This site on a bacterial toxin poses a mixed chemical problem: a binder must hydrogen-bond to an exposed strand, cover a greasy patch beside it, and accommodate an acidic loop. All structures and binding effects here are model predictions, and experiments could disagree.

Target: MQKVDFNDVMVAINRGNILDIVHHPQRKKYPNQRIFIIQINQYAYLVPFIEDEEKIFLKTIYPSRKATKDYIINK

Starting minibinder, the first parent sequence: MSAAEKIYKYLKGGKLSKEQQEKIEKLREKIKKGLKILPIDKDDKILIIMPDEGDKEIDELIKEFVKALRKAKKEIGFTAEDLREFHKLFVQ

Modelled complex:
């Protein structure tokens, strides 16, 4: 099984393949997290992140069928 | 000389303290050992994209790297594309 990793995500971000940036839907649990919605190949991935004065910390990577439909197929 | 090569030479030159230069080289060594980072220029603010490592030593090295890149931008001026090309040189 091929798996997208953080290197793939950083390459996509560096190339400008950011479809959107949204707040984490669980605002009470994660008030300071936002989510990159990025395209890798023909699929959308959600990458929650936190930002400070020097850094953007990527937390994890979720493939998303809904984001693929909403941002890539039905754009 | 390309703008990316000017950035690299700035980081190796005498405009930075010896301590800053040593920390930048130590960061480069950690990248060679697998640390993944990506410098970006977002709205004239240089930031580092990286996975959440939770390592205080890496955090200190990143702070010094960002300080050096921000100083270089003020003194020699570069674009986000120049920074991307610099990154390719830096991680070799």
């Amino acid at each position: 099984m091929q798996k997208v990793d953080f290197n793939d995500v950083m390459v996509a971000i560096n190339r400008g393949n950011i479809l959107d940036i949204v707040h984490h839907p669980q605002r009470k649990k994660y008030p300071n997290q936002r989510i990159f919605i990025i395209q890798i190949n023909q699929y959308a991935y959600l990458v929650p992140f936190i930002e400070d004065e020097e850094k953007i910390f990527l937390k994890t990577i979720y493939p998303s069928r809904k984001a693929t439909k909403d941002y890539i197929i039905n754009k | 000389m390309s703008a990316a090569e000017k950035i690299y030479k700035y980081l190796k030159g005498g405009k930075l303290s010896k301590e800053q230069q040593e920390k930048i080289e130590k960061l480069r060594e950690k990248i060679k050992k697998g640390l993944k980072i990506l410098p970006i220029d977002k709205d004239d603010k240089i930031l580092i994209i990286m996975p959440d490592e939770g390592d205080k030593e890496i955090d200190e090295l990143i702070k010094e790297f960002v300080k050096a890149l921000r100083k270089a931008k003020k003194e020699i001026g570069f674009t986000a594309e120049d920074l991307r090309e610099f990154h390719k040189l830096f991680v070799q």

## Variant 1

Q: Binder Ile48, in strand 2, forms backbone hydrogen bonds with target Glu54 and Ile56. How should I48V rank against the parent sequence in predicted binding?

A: About level, so the parent stays. Valine keeps both bonds, which probably need only a strand-friendly residue.

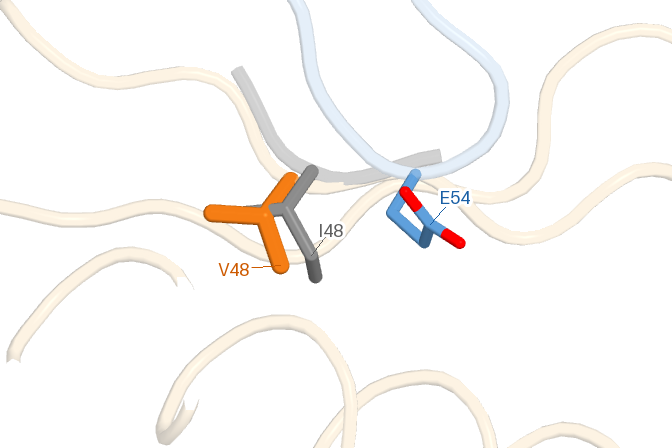
I48V near target Glu54, with the old side chain gray, the new one orange and target residues blue. The close-ups each come from a single predicted structure, whose polar contacts are dashed; only those that persist from model to model count as bonds in the text.

## Variant 2

Q: Binder Met50 pairs its backbone with target Ile56 and Leu58 and rests against Phe57. What happens to predicted affinity with M50Q?

A: It falls. Glutamine keeps these contacts, but its polar amide probably suits the aromatic ring less well. Binder Lys42 also loses its salt bridge to target Glu51.

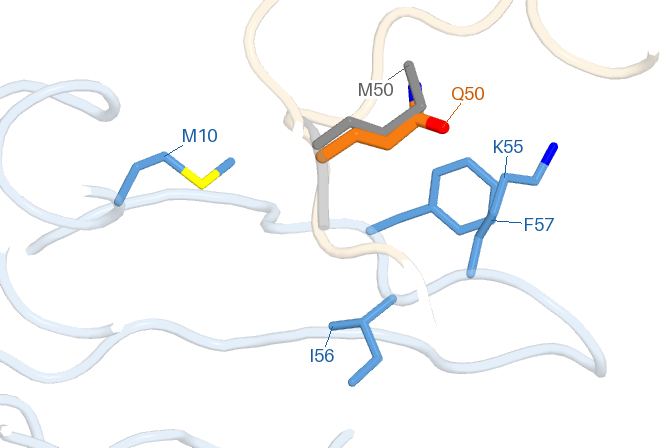
M50Q with target Met10, Lys55, Ile56 and Phe57.

## Variant 3

Q: Binder Arg84, in helix 4, lies against target Asn14. Would R84W make predicted binding worse or better?

A: Neither. Tryptophan only grazes Asn14, but binder Ile40 now meets that residue, perhaps compensating.

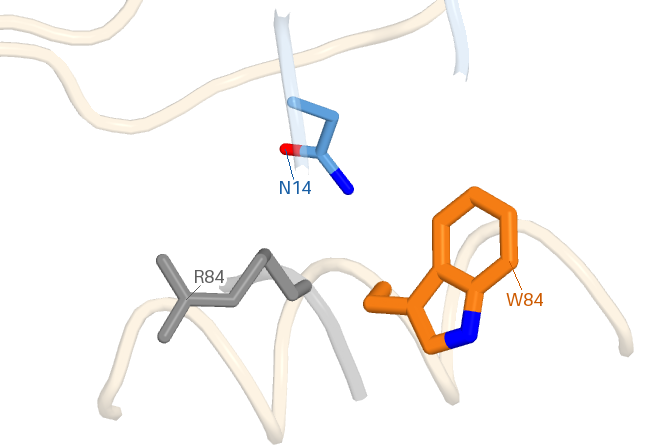
R84W beside target Asn14.

## Variant 4

Q: Binder Lys36, Ile62 and Arg84 touch target Met10, Lys55 and Asn14, respectively. Where does K36I+I62M+R84I rank in predicted binding?

A: Far below the parent. The model cannot place this variant reliably, so contacts offer no explanation and no single substitution can be blamed.

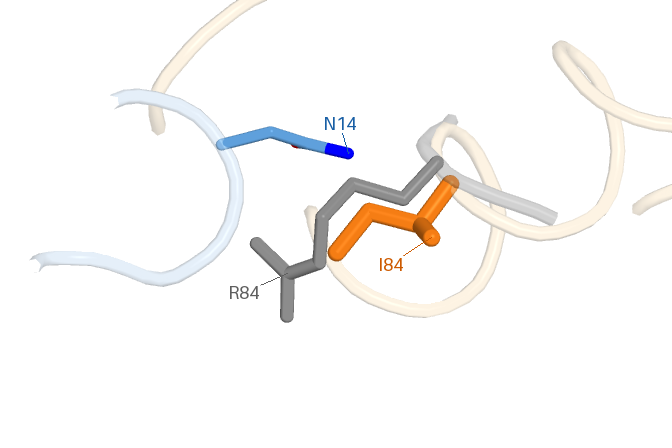
R84I near target Asn14, with the variant laid onto the earlier design's pose.

## Variant 5

Q: With binder Arg84 still against target Asn14, what does R84F do to predicted affinity?

A: It holds steady. Phenylalanine hardly reaches Asn14, and binder Ile40 again makes contact there. An aromatic ring seems to add little at this polar spot.

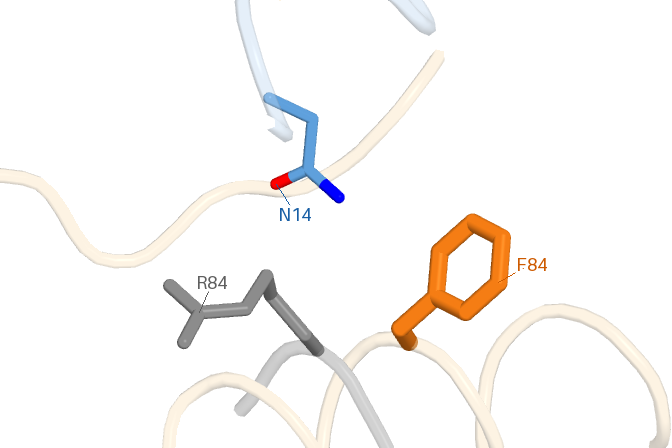
R84F beside target Asn14.

## Variant 6

Q: Binder Ile48 pairs with the target strand, and Arg84 touches target Asn14. Binder loop residue Asp52 bonds to target Leu58's backbone, contacts Phe57 and forms a salt bridge with Lys59. Would I48V+D52G+R84K weaken or strengthen predicted binding?

A: Strengthen it, and this becomes the parent sequence. Val48 and Gly52 keep their backbone bonds, Lys84 adds a hydrogen bond to target Asn14's backbone, and binder Glu53 takes over the bridge to target Lys59. Since I48V alone is neutral, the gain probably involves the other substitutions.

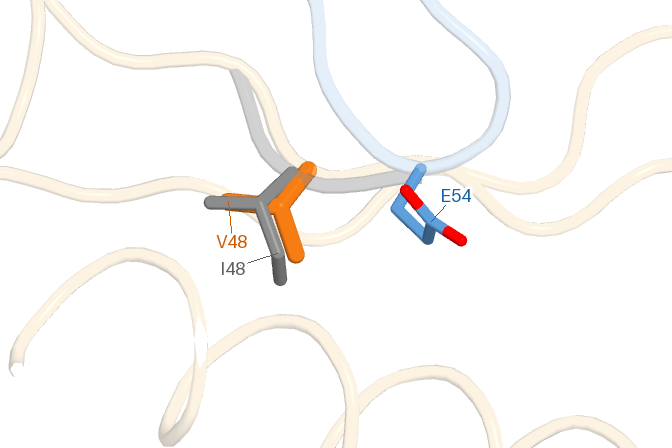
I48V near target Glu54.

## Variant 7

Q: Binder Pro51 touches target Phe6, binder Gly54 skims target Phe57, and binder Lys84 hydrogen-bonds to target Asn14. How does P51I+G54D+K84L rank in predicted binding?

A: Level with the parent, which stays. Ile51 contacts target Met10 as well as Phe6, Asp54 makes only glancing contacts, and Leu84 loses the hydrogen bond. Gains and losses may cancel.

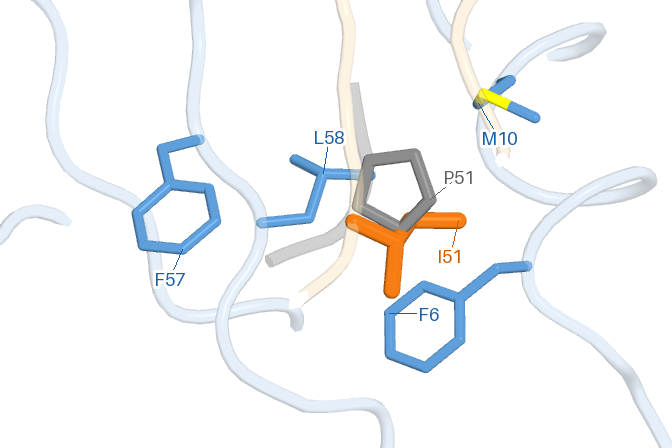
P51I with target Phe6, Met10, Phe57 and Leu58.

## Variant 8

Q: Binder Leu38, in strand 1, covers target Met10 and Asn14. Binder Ile49 meets target Ile13, Ile56 and Leu58, while binder Val66 touches target Glu54. What happens to predicted affinity with L38S+I49V+V66T?

A: It falls sharply. Ser38 scarcely reaches Met10, and Val49 trades Ile13 for Met10. Thr66 gains a hydrogen bond to Glu54's backbone, but binder Lys84 loses its own to Asn14. Thinner cover over the greasy patch is a plausible cause.

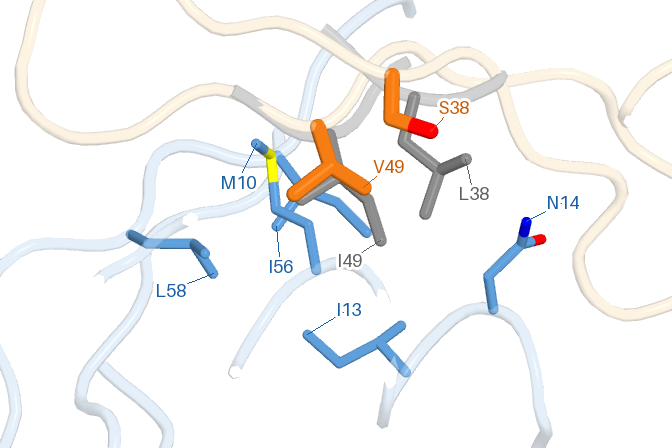
I49V and L38S with target Met10, Ile13, Asn14, Ile56 and Leu58.

## Variant 9

Q: Binder Ile37, in a loop, just brushes target Met10. Would I37E make predicted binding worse or better?

A: Worse, although glutamate contacts Met10 and hydrogen-bonds to target Asn14. Binder Lys45 loses its salt bridge to target Glu53, and a charge beside the greasy patch may be costly.

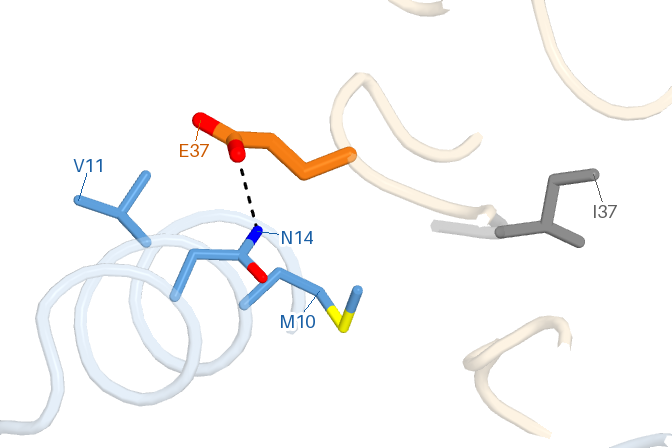
I37E with target Met10, Val11 and Asn14, the old binder laid onto the new pose.

## Variant 10

Q: Binder Lys45, in strand 2, forms a salt bridge with target Glu53. Where does K45Y rank in predicted binding?

A: Far below the parent. Tyrosine finds no lasting target contact, suggesting that positive charge facing the acidic loop matters.

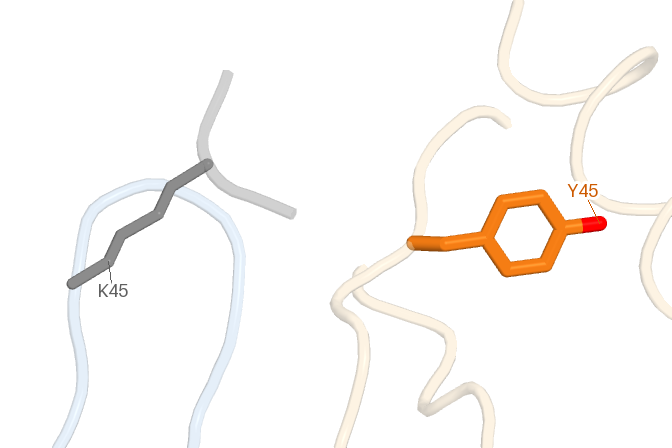
K45Y, the old binder laid onto the new pose, with no target residue close enough to draw.

## Variant 11

Q: Binder Ile49 nestles among target Ile13, Ile56 and Leu58. What does I49P do to predicted affinity?

A: It drops steeply. Proline only grazes target Met10 and Leu58, and binder Lys45's salt bridge disappears. Lacking a backbone NH, proline probably distorts the pairing strand as well as giving up hydrophobic contact.

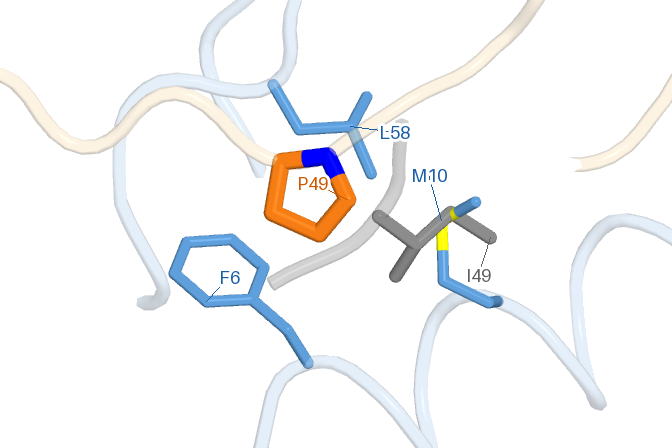
I49P with target Phe6, Met10 and Leu58, the old binder laid onto the new pose.

## Variant 12

Q: Binder Leu47, in strand 2, lies against target Glu54 and Ile56. Would L47R weaken or strengthen predicted binding?

A: Strengthen it, and L47R joins the parent sequence. Arginine keeps both contacts, touches target Glu53, forms a salt bridge with Glu51 and hydrogen-bonds to Asp52's backbone. Matching the acidic loop apparently outweighs approaching the positive target Arg34.

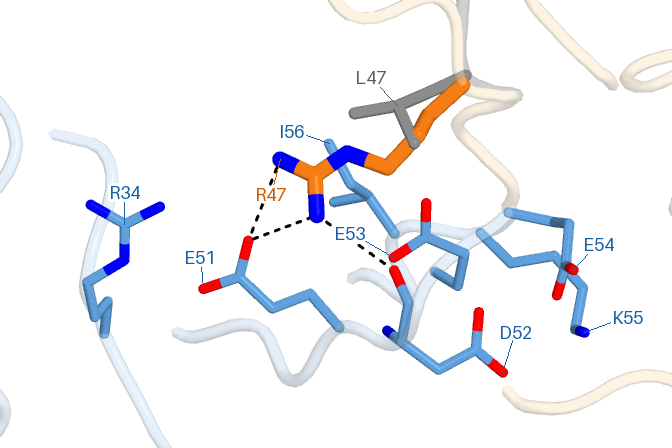
L47R with target Arg34 and the stretch from Glu51 to Ile56.

## Variant 13

Q: Binder Lys42, in strand 1, now only skims target Ile21. How does K42I rank in predicted binding?

A: Above the parent, so it is carried forward. Isoleucine settles against target Phe36, and binder Ile40 gains contact with target Ile13. Replacing an underused charge likely extends the hydrophobic interface.

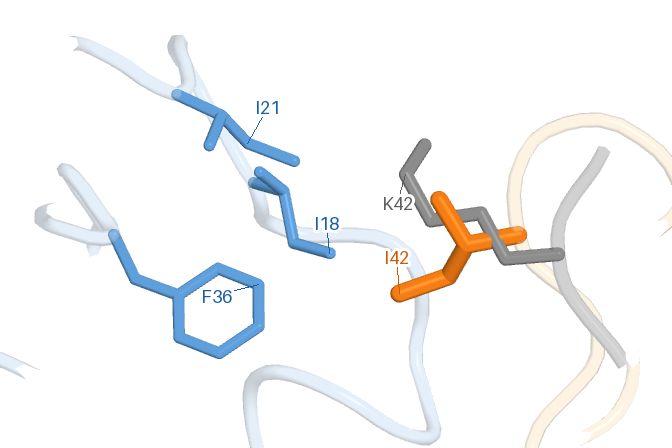
K42I with target Ile18, Ile21 and Phe36.

## Variant 14

Q: Binder Ile42 contacts target Phe36, binder Pro51 meets target Phe6 and Met10, and binder Lys63 touches target Glu54. What happens to predicted affinity with I42A+P51L+K63Q?

A: It falls sharply. Ala42 loses Phe36, Leu51 adds target Leu58, and Gln63 still touches Glu54 but carries no charge. Lost hydrophobic contact and weaker attraction to the acidic loop could both contribute.

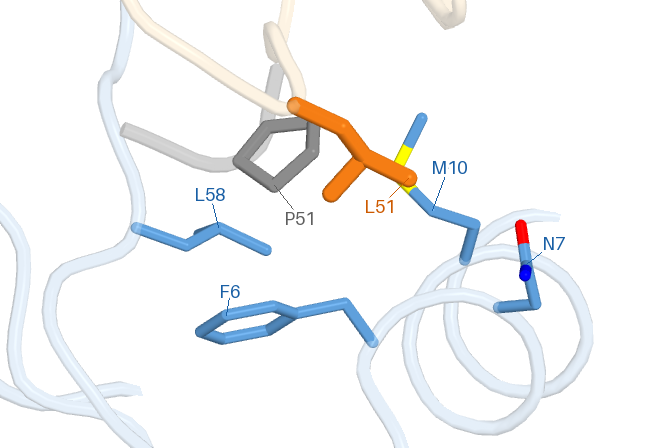
P51L with target Phe6, Asn7, Met10 and Leu58.

## Variant 15

Q: Binder Lys36 touches target Asn7, binder Arg47 grips the acidic loop, and binder Met50 rests on target Phe57. Would K36T+R47F+M50R make predicted binding worse or better?

A: Much worse. Thr36 shifts to target Met10. Phe47 stays against the loop but loses arginine's salt bridge and hydrogen bond, while Arg50 keeps methionine's contacts but sets a charge beside Phe57. Either of these last two substitutions could be costly.

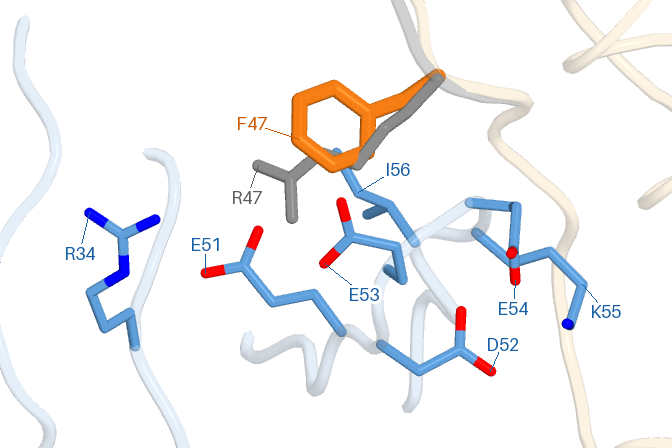
R47F with target Arg34 and the stretch from Glu51 to Ile56.

## Variant 16

Q: Binder Lys84 touches target Asn14 and hydrogen-bonds to its backbone. Where does K84L alone rank in predicted binding?

A: Below the parent. Leucine merely brushes target Asn14 and Arg15, and binder Ile40 leaves target Ile13. The lost hydrogen bond probably matters; in variant 7, the accompanying substitutions or the different parent may have masked that cost.

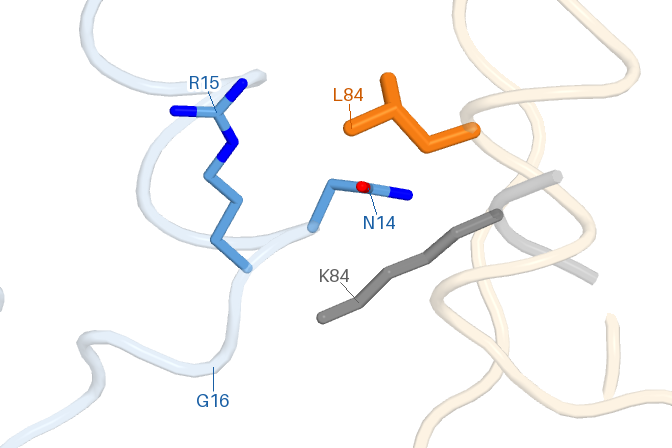
K84L with target Asn14, Arg15 and Gly16.

## Variant 17

Q: Binder Val48, Met50 and Gly52 all bond to the target strand's backbone, and Met50 also contacts target Phe57. What does V48I+M50A+G52D do to predicted affinity?

A: It falls. The backbone bonds persist, and Asp52 regains its salt bridge to target Lys59. Ala50 still touches Phe57 but offers less surface, which may contribute, though these substitutions cannot be separated.

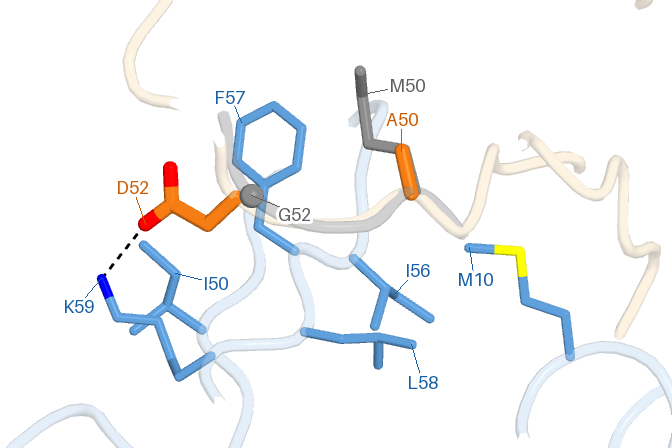
M50A and G52D with target Met10, Ile50 and Ile56 through Lys59.

## Variant 18

Q: Binder Leu38 covers target Met10, Ile13 and Asn14, binder Val48 pairs with the target strand, and binder Val66 touches target Glu54. Would L38Y+V48A+V66A weaken or strengthen predicted binding?

A: Weaken it greatly. Tyr38 retains only Met10, while both alanines keep the earlier contacts. Tyrosine may fit the patch poorly, and the smaller alanines may loosen the binder's own fold.

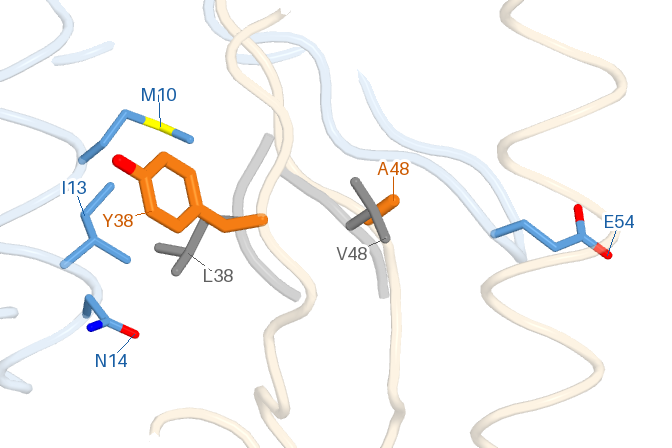
V48A and L38Y with target Met10, Ile13, Asn14 and Glu54.

## What the target wants

The best design is variant 13, which carries K42I+L47R+I48V+D52G+R84K. It has a confidently modelled interface and is predicted to bind far better than the start.

Final binder: MSAAEKIYKYLKGGKLSKEQQEKIEKLREKIKKGLKILPIDIDDKIRVIMPGEGDKEIDELIKEFVKALRKAKKEIGFTAEDLKEFHKLFVQ

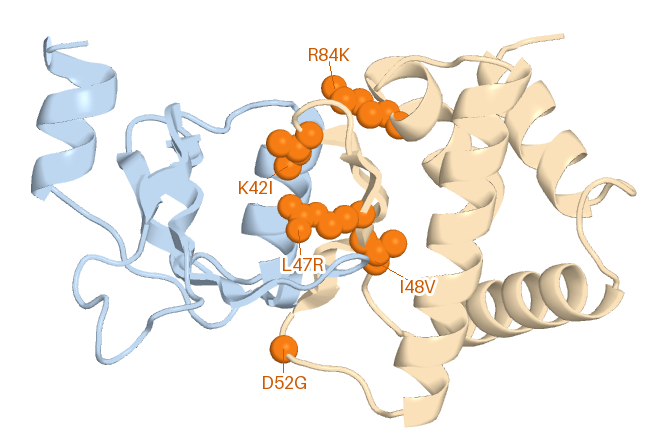
The final complex, target pale blue and binder pale orange, with side chains that differ from the start as orange spheres.

The predictions favor an intact binder strand, with positions 48, 50 and 52 bonding to the backbone of target Glu54, Ile56 and Leu58. Valine or isoleucine serves at 48. They favor nonpolar side chains alongside: binder Leu38 and Ile49 over the patch around target Met10 and Ile13, binder Ile42 against target Phe36, and binder Met50 against target Phe57. Positive charge is preferred where it finds a partner, with binder Lys45 and Arg47 facing target Glu53 and Glu51, and binder Lys84 reaching target Asn14's backbone.

The predictions argue against proline at binder position 49, glutamate at 37, glutamine at 50 and losing the charge at 45. Shrinking the hydrophobic side chains also looks unfavorable, though that evidence comes only from combined substitutions.